# Editing a minibinder against 7,8-dihydroneopterin aldolase

The target is 7,8-dihydroneopterin aldolase, a folate-pathway enzyme, from a Poribacteria bacterium.

Target sequence: MDKITIKGIRFHGYHGIHSAERKIGQKYEVDLKISLDLSTAGKNDDLTKTIDYAKIVDMVLEIGTKRSFHLFEALAESIATQILTQTLAVKVQIAVKKLSPPIEIPINYAGVEITRTKNKIVRKNQA

The site combines a helical patch from Ala20 to Ile24, strand residues His12, Gln26 and Lys27, and a long loop from Leu99 to Asn108. Nothing here has been tested at the bench: every structure and every effect on binding is a model's prediction.

The binder has 64 residues and begins without a reliable placement on the target. Each variant is compared with the parent sequence, the best design up to that point, and all edits are in the binder.

Starting binder: MIEFFDEDGRLTPEGIELLREIYRAGSEEEFEQIAQQLDDPEALKYLRLLGRQIIRQERRRRRQ

A model of the two together, with the target as the first chain:
């Protein structure tokens, strides 16, 4: 399926199970792959049949900077849900990275990657 | 007087920039003055780890 890709969305966020993480914060990076059929938008040059990636970036920044989660899994889930409910997206792959994880060993990042689809619930009335 | 934390206890953008300047310049006296304002050993430990990661990221961005 066709995809829109947005990589390297960076912001200062206040997430983590420790109070210091939620008070002081750190830099986060979000990567997105958003699945939808792009054939109509492409063939007809029709803005209404695609997704405005600037709007997606605004959603990520709003959730990432204005909310505070204990788990970056919950941050990723919230972003994925917003994209699936507010756009034509049928599937979202999202990676959320802490770029300065609070551990002694220097690592490049700690992160989570999830995949969510709009029609995950099976409809029993069709059996 | 520079306020490092806002009313909600979060680090301000000014606090973030000053922390970066302190680690880059190696001013232990200024870092200790910031640390004395924190009555929270866990927050101080986190700040030290954060500063280490900032310095490492700065080294990776250099081009020589």
């Amino acid at each position: 399926m066709d995809k829109i890709t947005i990589k390297g969305i960076r912001f200062h966020g206040y997430h983590g199970i420790h109070s210091a993480e939620r008070k002081i914060g750190q830099k986060y990076e979000v990567d997105l792959k958003i699945s939808l059929d792009l054939s109509t938008a492409g063939k007809n040059d029709d803005l209404t049949k695609t997704i405005d990636y600037a709007k997606i970036v605004d959603m990520v920044l709003e959730i990432g900077t204005k909310r505070s989660f204990h788990l970056f899994e919950a941050l990723a889930e919230s972003i994925a849900t917003q994209i699936l409910t507010q756009t034509l997206a049928v599937k979202v792959q999202i990676a959320v990275k802490k770029l300065s994880p609070p551990i002694e060993i220097p690592i490049n990042y700690a992160g989570v990657e999830i995949t969510r689809t709009k029609n995950k619930i099976v409809r029993k009335n069709q059996a | 007087m520079i306020e490092f934390f806002d009313e909600d206890g979060r680090l301000t953008p000014e606090g973030i920039e000053l922390l970066r300047e302190i680690y880059r310049a190696g001013s232990e006296e200024e870092f200790e003055q910031i640390a004395q304002q924190l009555d929270d050993p866990e927050a101080l430990k986190y700040l030290r780890l954060l500063g280490r990661q900032i310095i490492r990221q700065e080294r990776r961005r250099r081009r020589q």

## Arginine 60 to lysine

Arg60 lies late in helix 3, with no contacts we can assign yet. The variant comes out level with the parent sequence in the prediction. The swap keeps the positive charge and leaves the placement uncertain, so it is not kept.

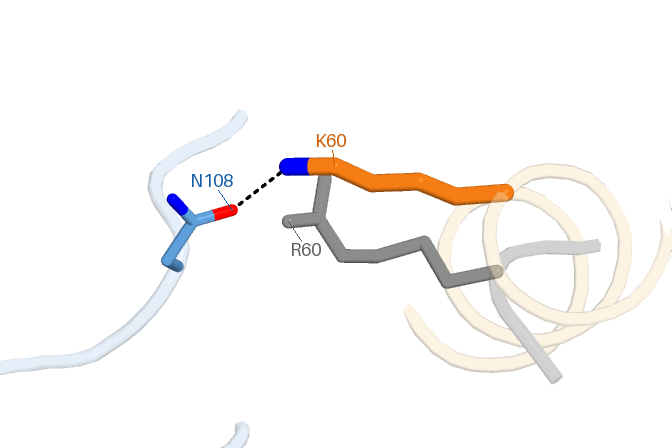
Arginine 60 to lysine near target Asn108, with the old side chain gray, the new one orange and target residues blue. Dashes in these pictures mark polar contacts in a single prediction; the description keeps to bonds found in a majority of the models.

## Lysine 45 to tyrosine

Lys45, early in helix 3, also has no known partner. The prediction is essentially unchanged. Trading a charge for an aromatic ring does not settle the binder, and lysine stays.

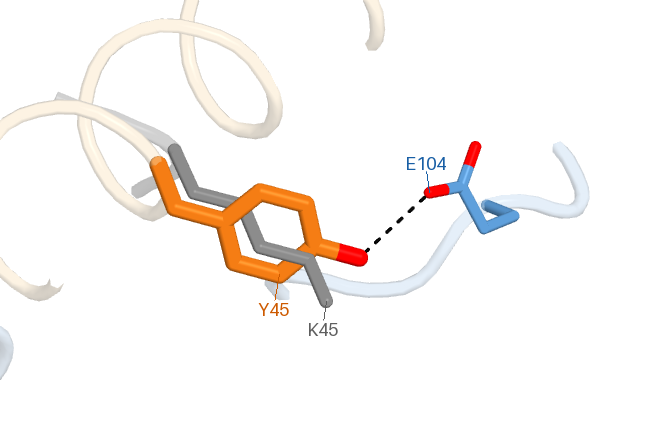
Lysine 45 to tyrosine, with target Glu104.

## Leucine 47 to glycine, leucine 50 to alanine, arginine 52 to serine

All three sit in helix 3, their contacts undefined. This variant comes out behind in the prediction and is dropped. It remains unplaced, though losing large side chains and putting glycine in a helix could plausibly weaken the fold.

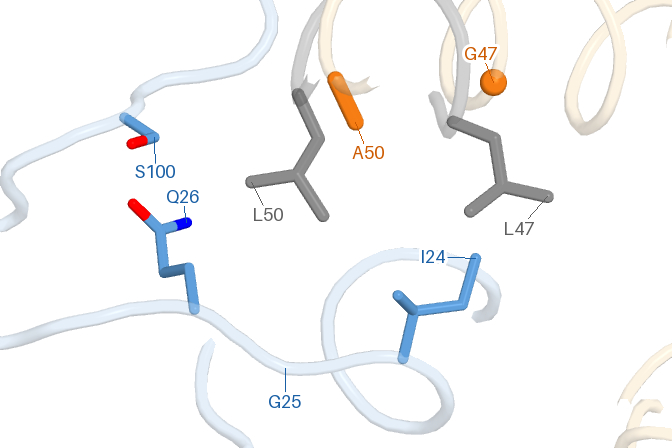
Leucine 47 to glycine and leucine 50 to alanine, with target Ile24, Gly25, Gln26 and Ser100.

## Alanine 43 to arginine, arginine 56 to serine

Neither of these helix 3 residues has an established contact. The prediction barely separates variant from parent sequence. Moving the charge along the helix yields no dependable complex, and neither edit is kept.

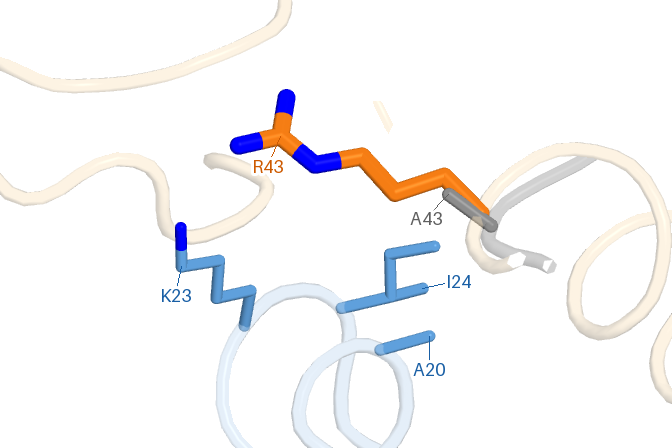
Alanine 43 to arginine, with target Ala20, Lys23 and Ile24.

## Glutamate 42 to methionine, leucine 49 to valine

Glu42 and Leu49 belong to the same unplaced helix. Together the edits come out behind in the prediction and are discarded. Valine favors helices less than leucine does, but there are no contacts to test that explanation.

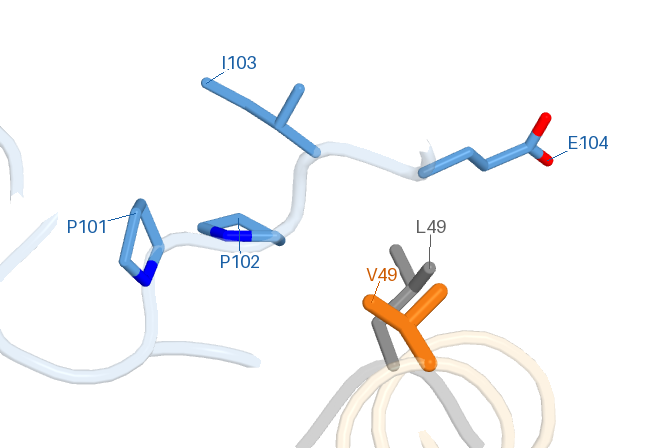
Leucine 49 to valine, with target Pro101 through Glu104.

## Glutamine 53 to asparagine, arginine 56 to tryptophan

Gln53 and Arg56 lie a turn apart on helix 3, with no assignable partners. The variant comes out ahead in the prediction and becomes the parent sequence.

The binder now has a defined position. Its Asn53 rests against target Ser100 and hydrogen bonds to that residue and the Ile107 backbone, while its Trp56 lies across target Pro106, Ile107 and Asn108. A short amide suits the loop's polar groups and a broad ring suits its nonpolar surface, although the credit belongs to the pair.

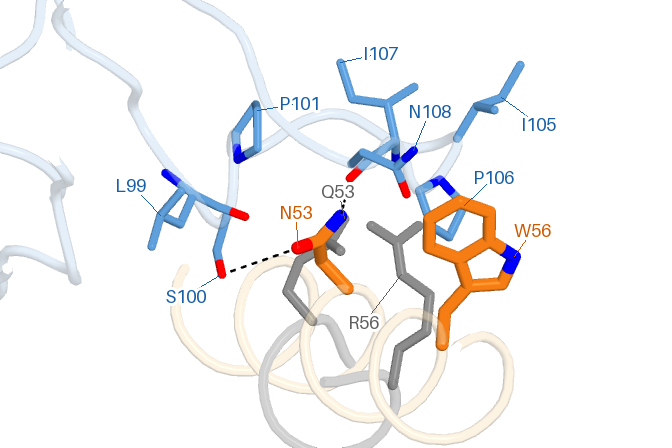
Glutamine 53 to asparagine and arginine 56 to tryptophan, with target Ser100, Pro106, Ile107 and Asn108.

## Tyrosine 23 to threonine

Tyr23, in helix 1, leans on target His12 and Lys27 and hydrogen bonds to the Lys27 backbone. Threonine comes out behind in the prediction, so tyrosine stays. The placement becomes uncertain again, probably because threonine's hydroxyl cannot reach as far and the ring is gone.

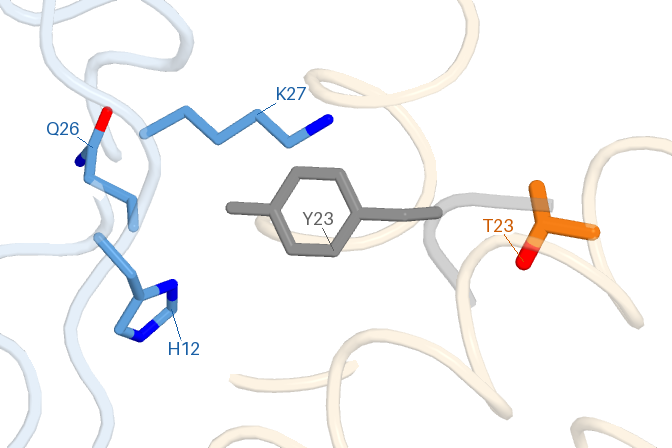
Tyrosine 23 to threonine, overlaid on the parent complex, with target His12, Gln26 and Lys27.

## Glutamine 57 to isoleucine, arginine 60 to tyrosine

Gln57 hydrogen bonds to the target backbone at Leu99, Ile107 and Asn108, while Arg60 only grazes Asn108. The prediction puts this variant behind, and it is set aside. No dependable complex remains. Isoleucine's inability to make side-chain hydrogen bonds is a likely cause, though the tyrosine may contribute.

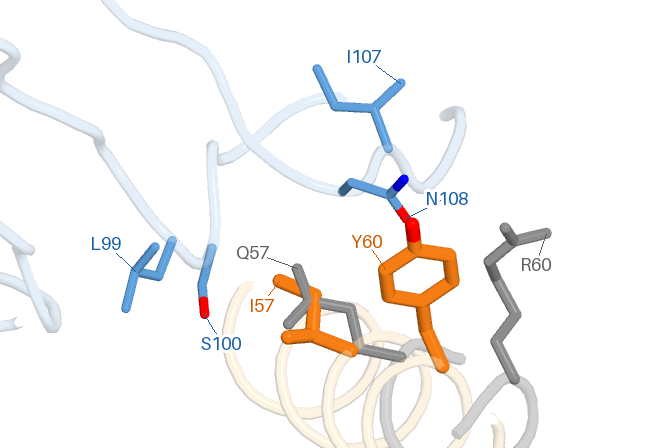
Glutamine 57 to isoleucine and arginine 60 to tyrosine, with target Leu99, Ser100, Ile107 and Asn108.

## Tryptophan 56 to leucine

Trp56 covers target Pro106 through Asn108. With leucine, the binder comes out behind in the prediction and loses its defined position. This lone edit suggests that hydrophobicity is not enough and the indole's broad face matters. Tryptophan is retained.

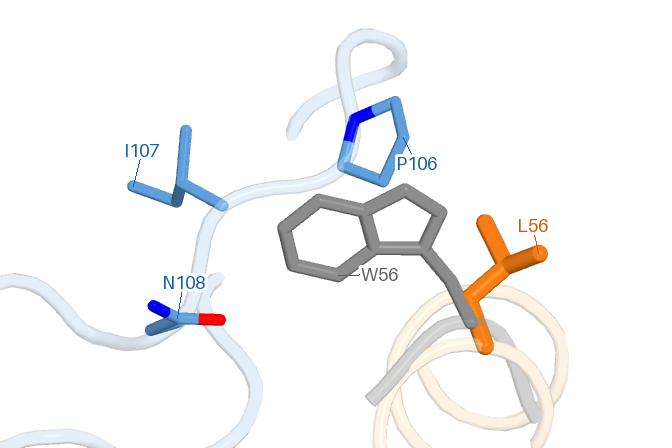
Tryptophan 56 to leucine, with target Pro106, Ile107 and Asn108.

## Tyrosine 46 to phenylalanine, arginine 52 to isoleucine

Tyr46 nestles among target Ala20, Glu21, Ile24 and Pro102, hydrogen bonding to Gln26 and the Gly25 backbone. Arg52 lies against target Pro106 and holds Glu104 through a salt bridge and a backbone hydrogen bond. The variant comes out far behind in the prediction and is dropped.

It cannot be placed reliably. Both edits remove polar groups that had partners, which probably explains the cost, but we cannot divide it between them.

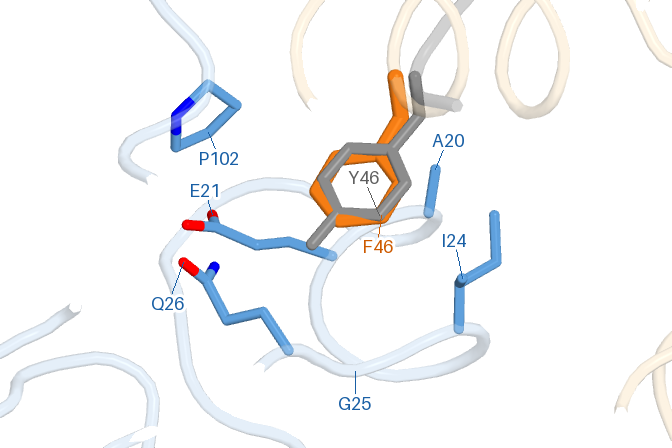
Tyrosine 46 to phenylalanine, with target Ala20, Glu21, Ile24, Gly25, Gln26 and Pro102.

## Asparagine 53 to aspartate, tryptophan 56 to valine

Asn53 bonds to target Ser100 and the Ile107 backbone, beside Trp56 on the loop. These edits come out behind in the prediction and are not kept. The placement is lost. Aspartate lacks the amide's hydrogen-bond donor, but given the result with leucine 56, removing the indole may be explanation enough.

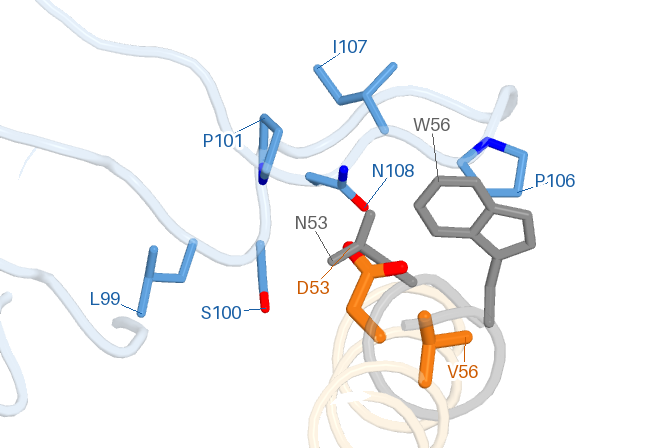
Asparagine 53 to aspartate and tryptophan 56 to valine, with target Ser100, Pro106, Ile107 and Asn108.

## Glutamine 57 to lysine

Gln57 bonds to the backbone of target Leu99, Ile107 and Asn108. Lysine comes out ahead in the prediction and enters the parent sequence. It keeps the Leu99 and Asn108 bonds, gives up Ile107, and lies against Asn108. A charged donor on a flexible chain probably suits the exposed backbone carbonyls.

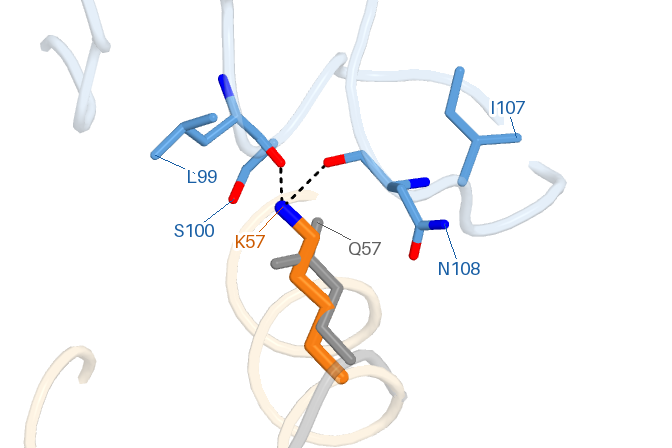
Glutamine 57 to lysine, with target Leu99, Ser100, Ile107 and Asn108.

## Glutamate 42 to arginine, leucine 47 to histidine, asparagine 53 to arginine

Glu42 just brushes target Ala20, Leu47 presses against Ile24, and Asn53 bonds to Ser100 and the Ile107 backbone. The prediction leaves this variant far behind, and it is discarded. It has no settled position. Arginine may be too long for the space at 53, and histidine too polar for target Ile24, but neither is tested alone.

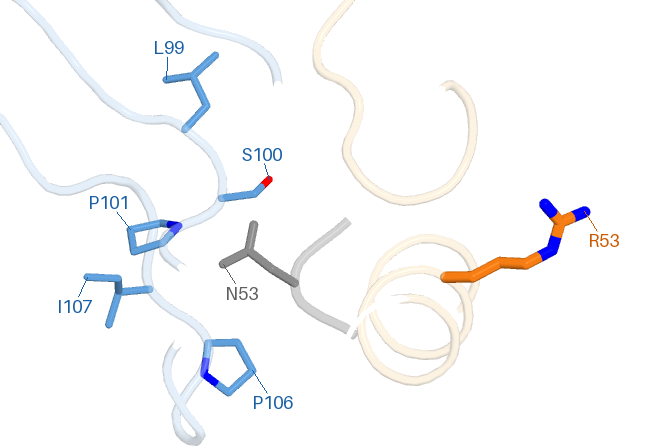
Asparagine 53 to arginine, overlaid on the parent complex, with target Leu99, Ser100, Pro101, Pro106 and Ile107.

## Leucine 11 to valine, glutamate 30 to glutamine

Leu11, in the binder's opening loop, lightly touches target Lys23, while Glu30 in helix 2 has no lasting target contact. The pair comes out behind in the prediction and is not adopted.

Val11 meets target Ile24 and makes backbone hydrogen bonds to Tyr14 and Lys23. Binder Arg10 and Ile16 pick up target Tyr14 and His12, respectively. However, binder Phe4 and Phe5 leave Ile24, and Leu19 leaves His12. The lost hydrophobic packing seems to outweigh the gains.

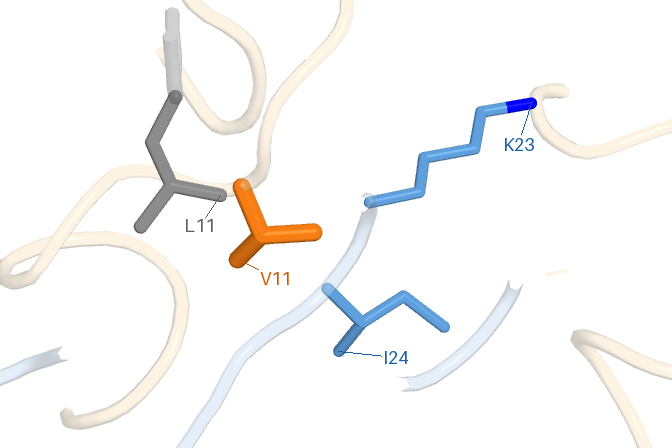
Leucine 11 to valine, with the old binder overlaid on the new complex, beside target Lys23 and Ile24.

## Lysine 57 to arginine, arginine 60 to phenylalanine

Lys57 bonds to the backbone of target Leu99 and Asn108, and Arg60 skims Asn108. In the prediction the variant comes out behind, so the parent sequence stands.

Arg57 still bonds to target Leu99, now rests on it, and adds a bond to Ser100, but releases Asn108, where Phe60 now lies. Binder Arg52 also loses its bond to the target Glu104 backbone. The bulkier groups may shift the helix against the loop.

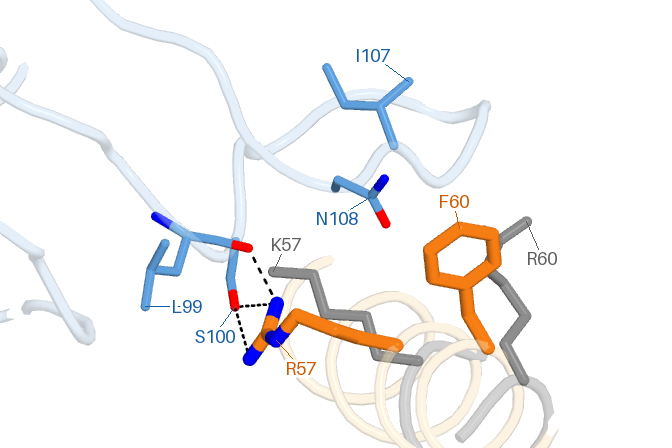
Lysine 57 to arginine and arginine 60 to phenylalanine, with target Leu99, Ser100, Ile107 and Asn108.

## Glycine 9 to aspartate, alanine 35 to leucine, arginine 59 to glutamine

Gly9, in the opening loop, hardly touches target Lys23. Ala35 in helix 2 and Arg59 in helix 3 make no consistent target contact. This variant comes out far ahead in the prediction, and all three edits are kept.

Asp9 lies against target Lys23 and forms a salt bridge with it, while Leu35 and Gln59 still have no regular target partner. The charge pair is the most visible explanation, but the other edits could act through the binder's fold.

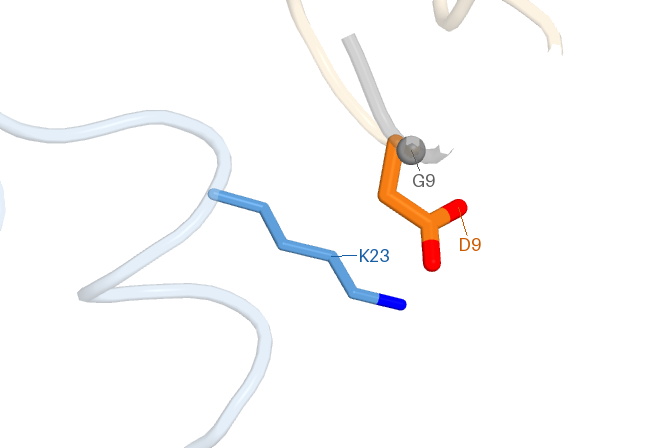
Glycine 9 to aspartate, with target Lys23.

## The resulting design

That variant is the best overall, carrying Asp9, Leu35, Asn53, Trp56, Lys57 and Gln59. It comes out far ahead of the start in the prediction, with a confidently modelled interface.

Final binder: MIEFFDEDDRLTPEGIELLREIYRAGSEEEFEQILQQLDDPEALKYLRLLGRNIIWKEQRRRRQ

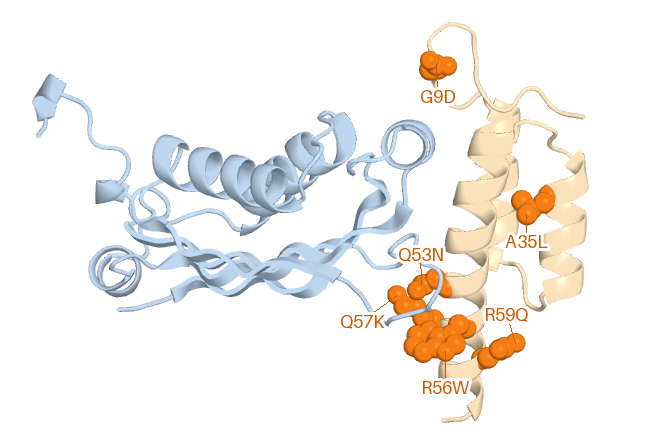
The final complex, with the target pale blue, the binder pale orange and side chains that differ from the start as orange spheres.

## What this target wants from a binder

Along the target's long loop, the predictions favor a polar and aromatic face on helix 3: Arg52 paired with target Glu104, a short amide at 53 by Ser100, tryptophan at 56 over Pro106 to Asn108, and lysine at 57 bonding to backbone. Binder Leu49 adds packing against target Pro102 to Glu104.

At the helical patch, they favor hydrophobic cover for target Ile24, supplied by binder Phe4, Phe5, Leu11, Leu19 and Leu47, and an acidic residue at 9 facing target Lys23. Tyrosines at binder positions 23 and 46 combine ring packing with hydrogen bonds around target Gly25 to Lys27.

The predictions argue against shrinking binder Tyr23 or Trp56. Less directly, because these edits come in groups, they also argue against removing polar groups at 46, 52 and 57, placing arginine at 53 or 57, and giving up the packing around target Ile24.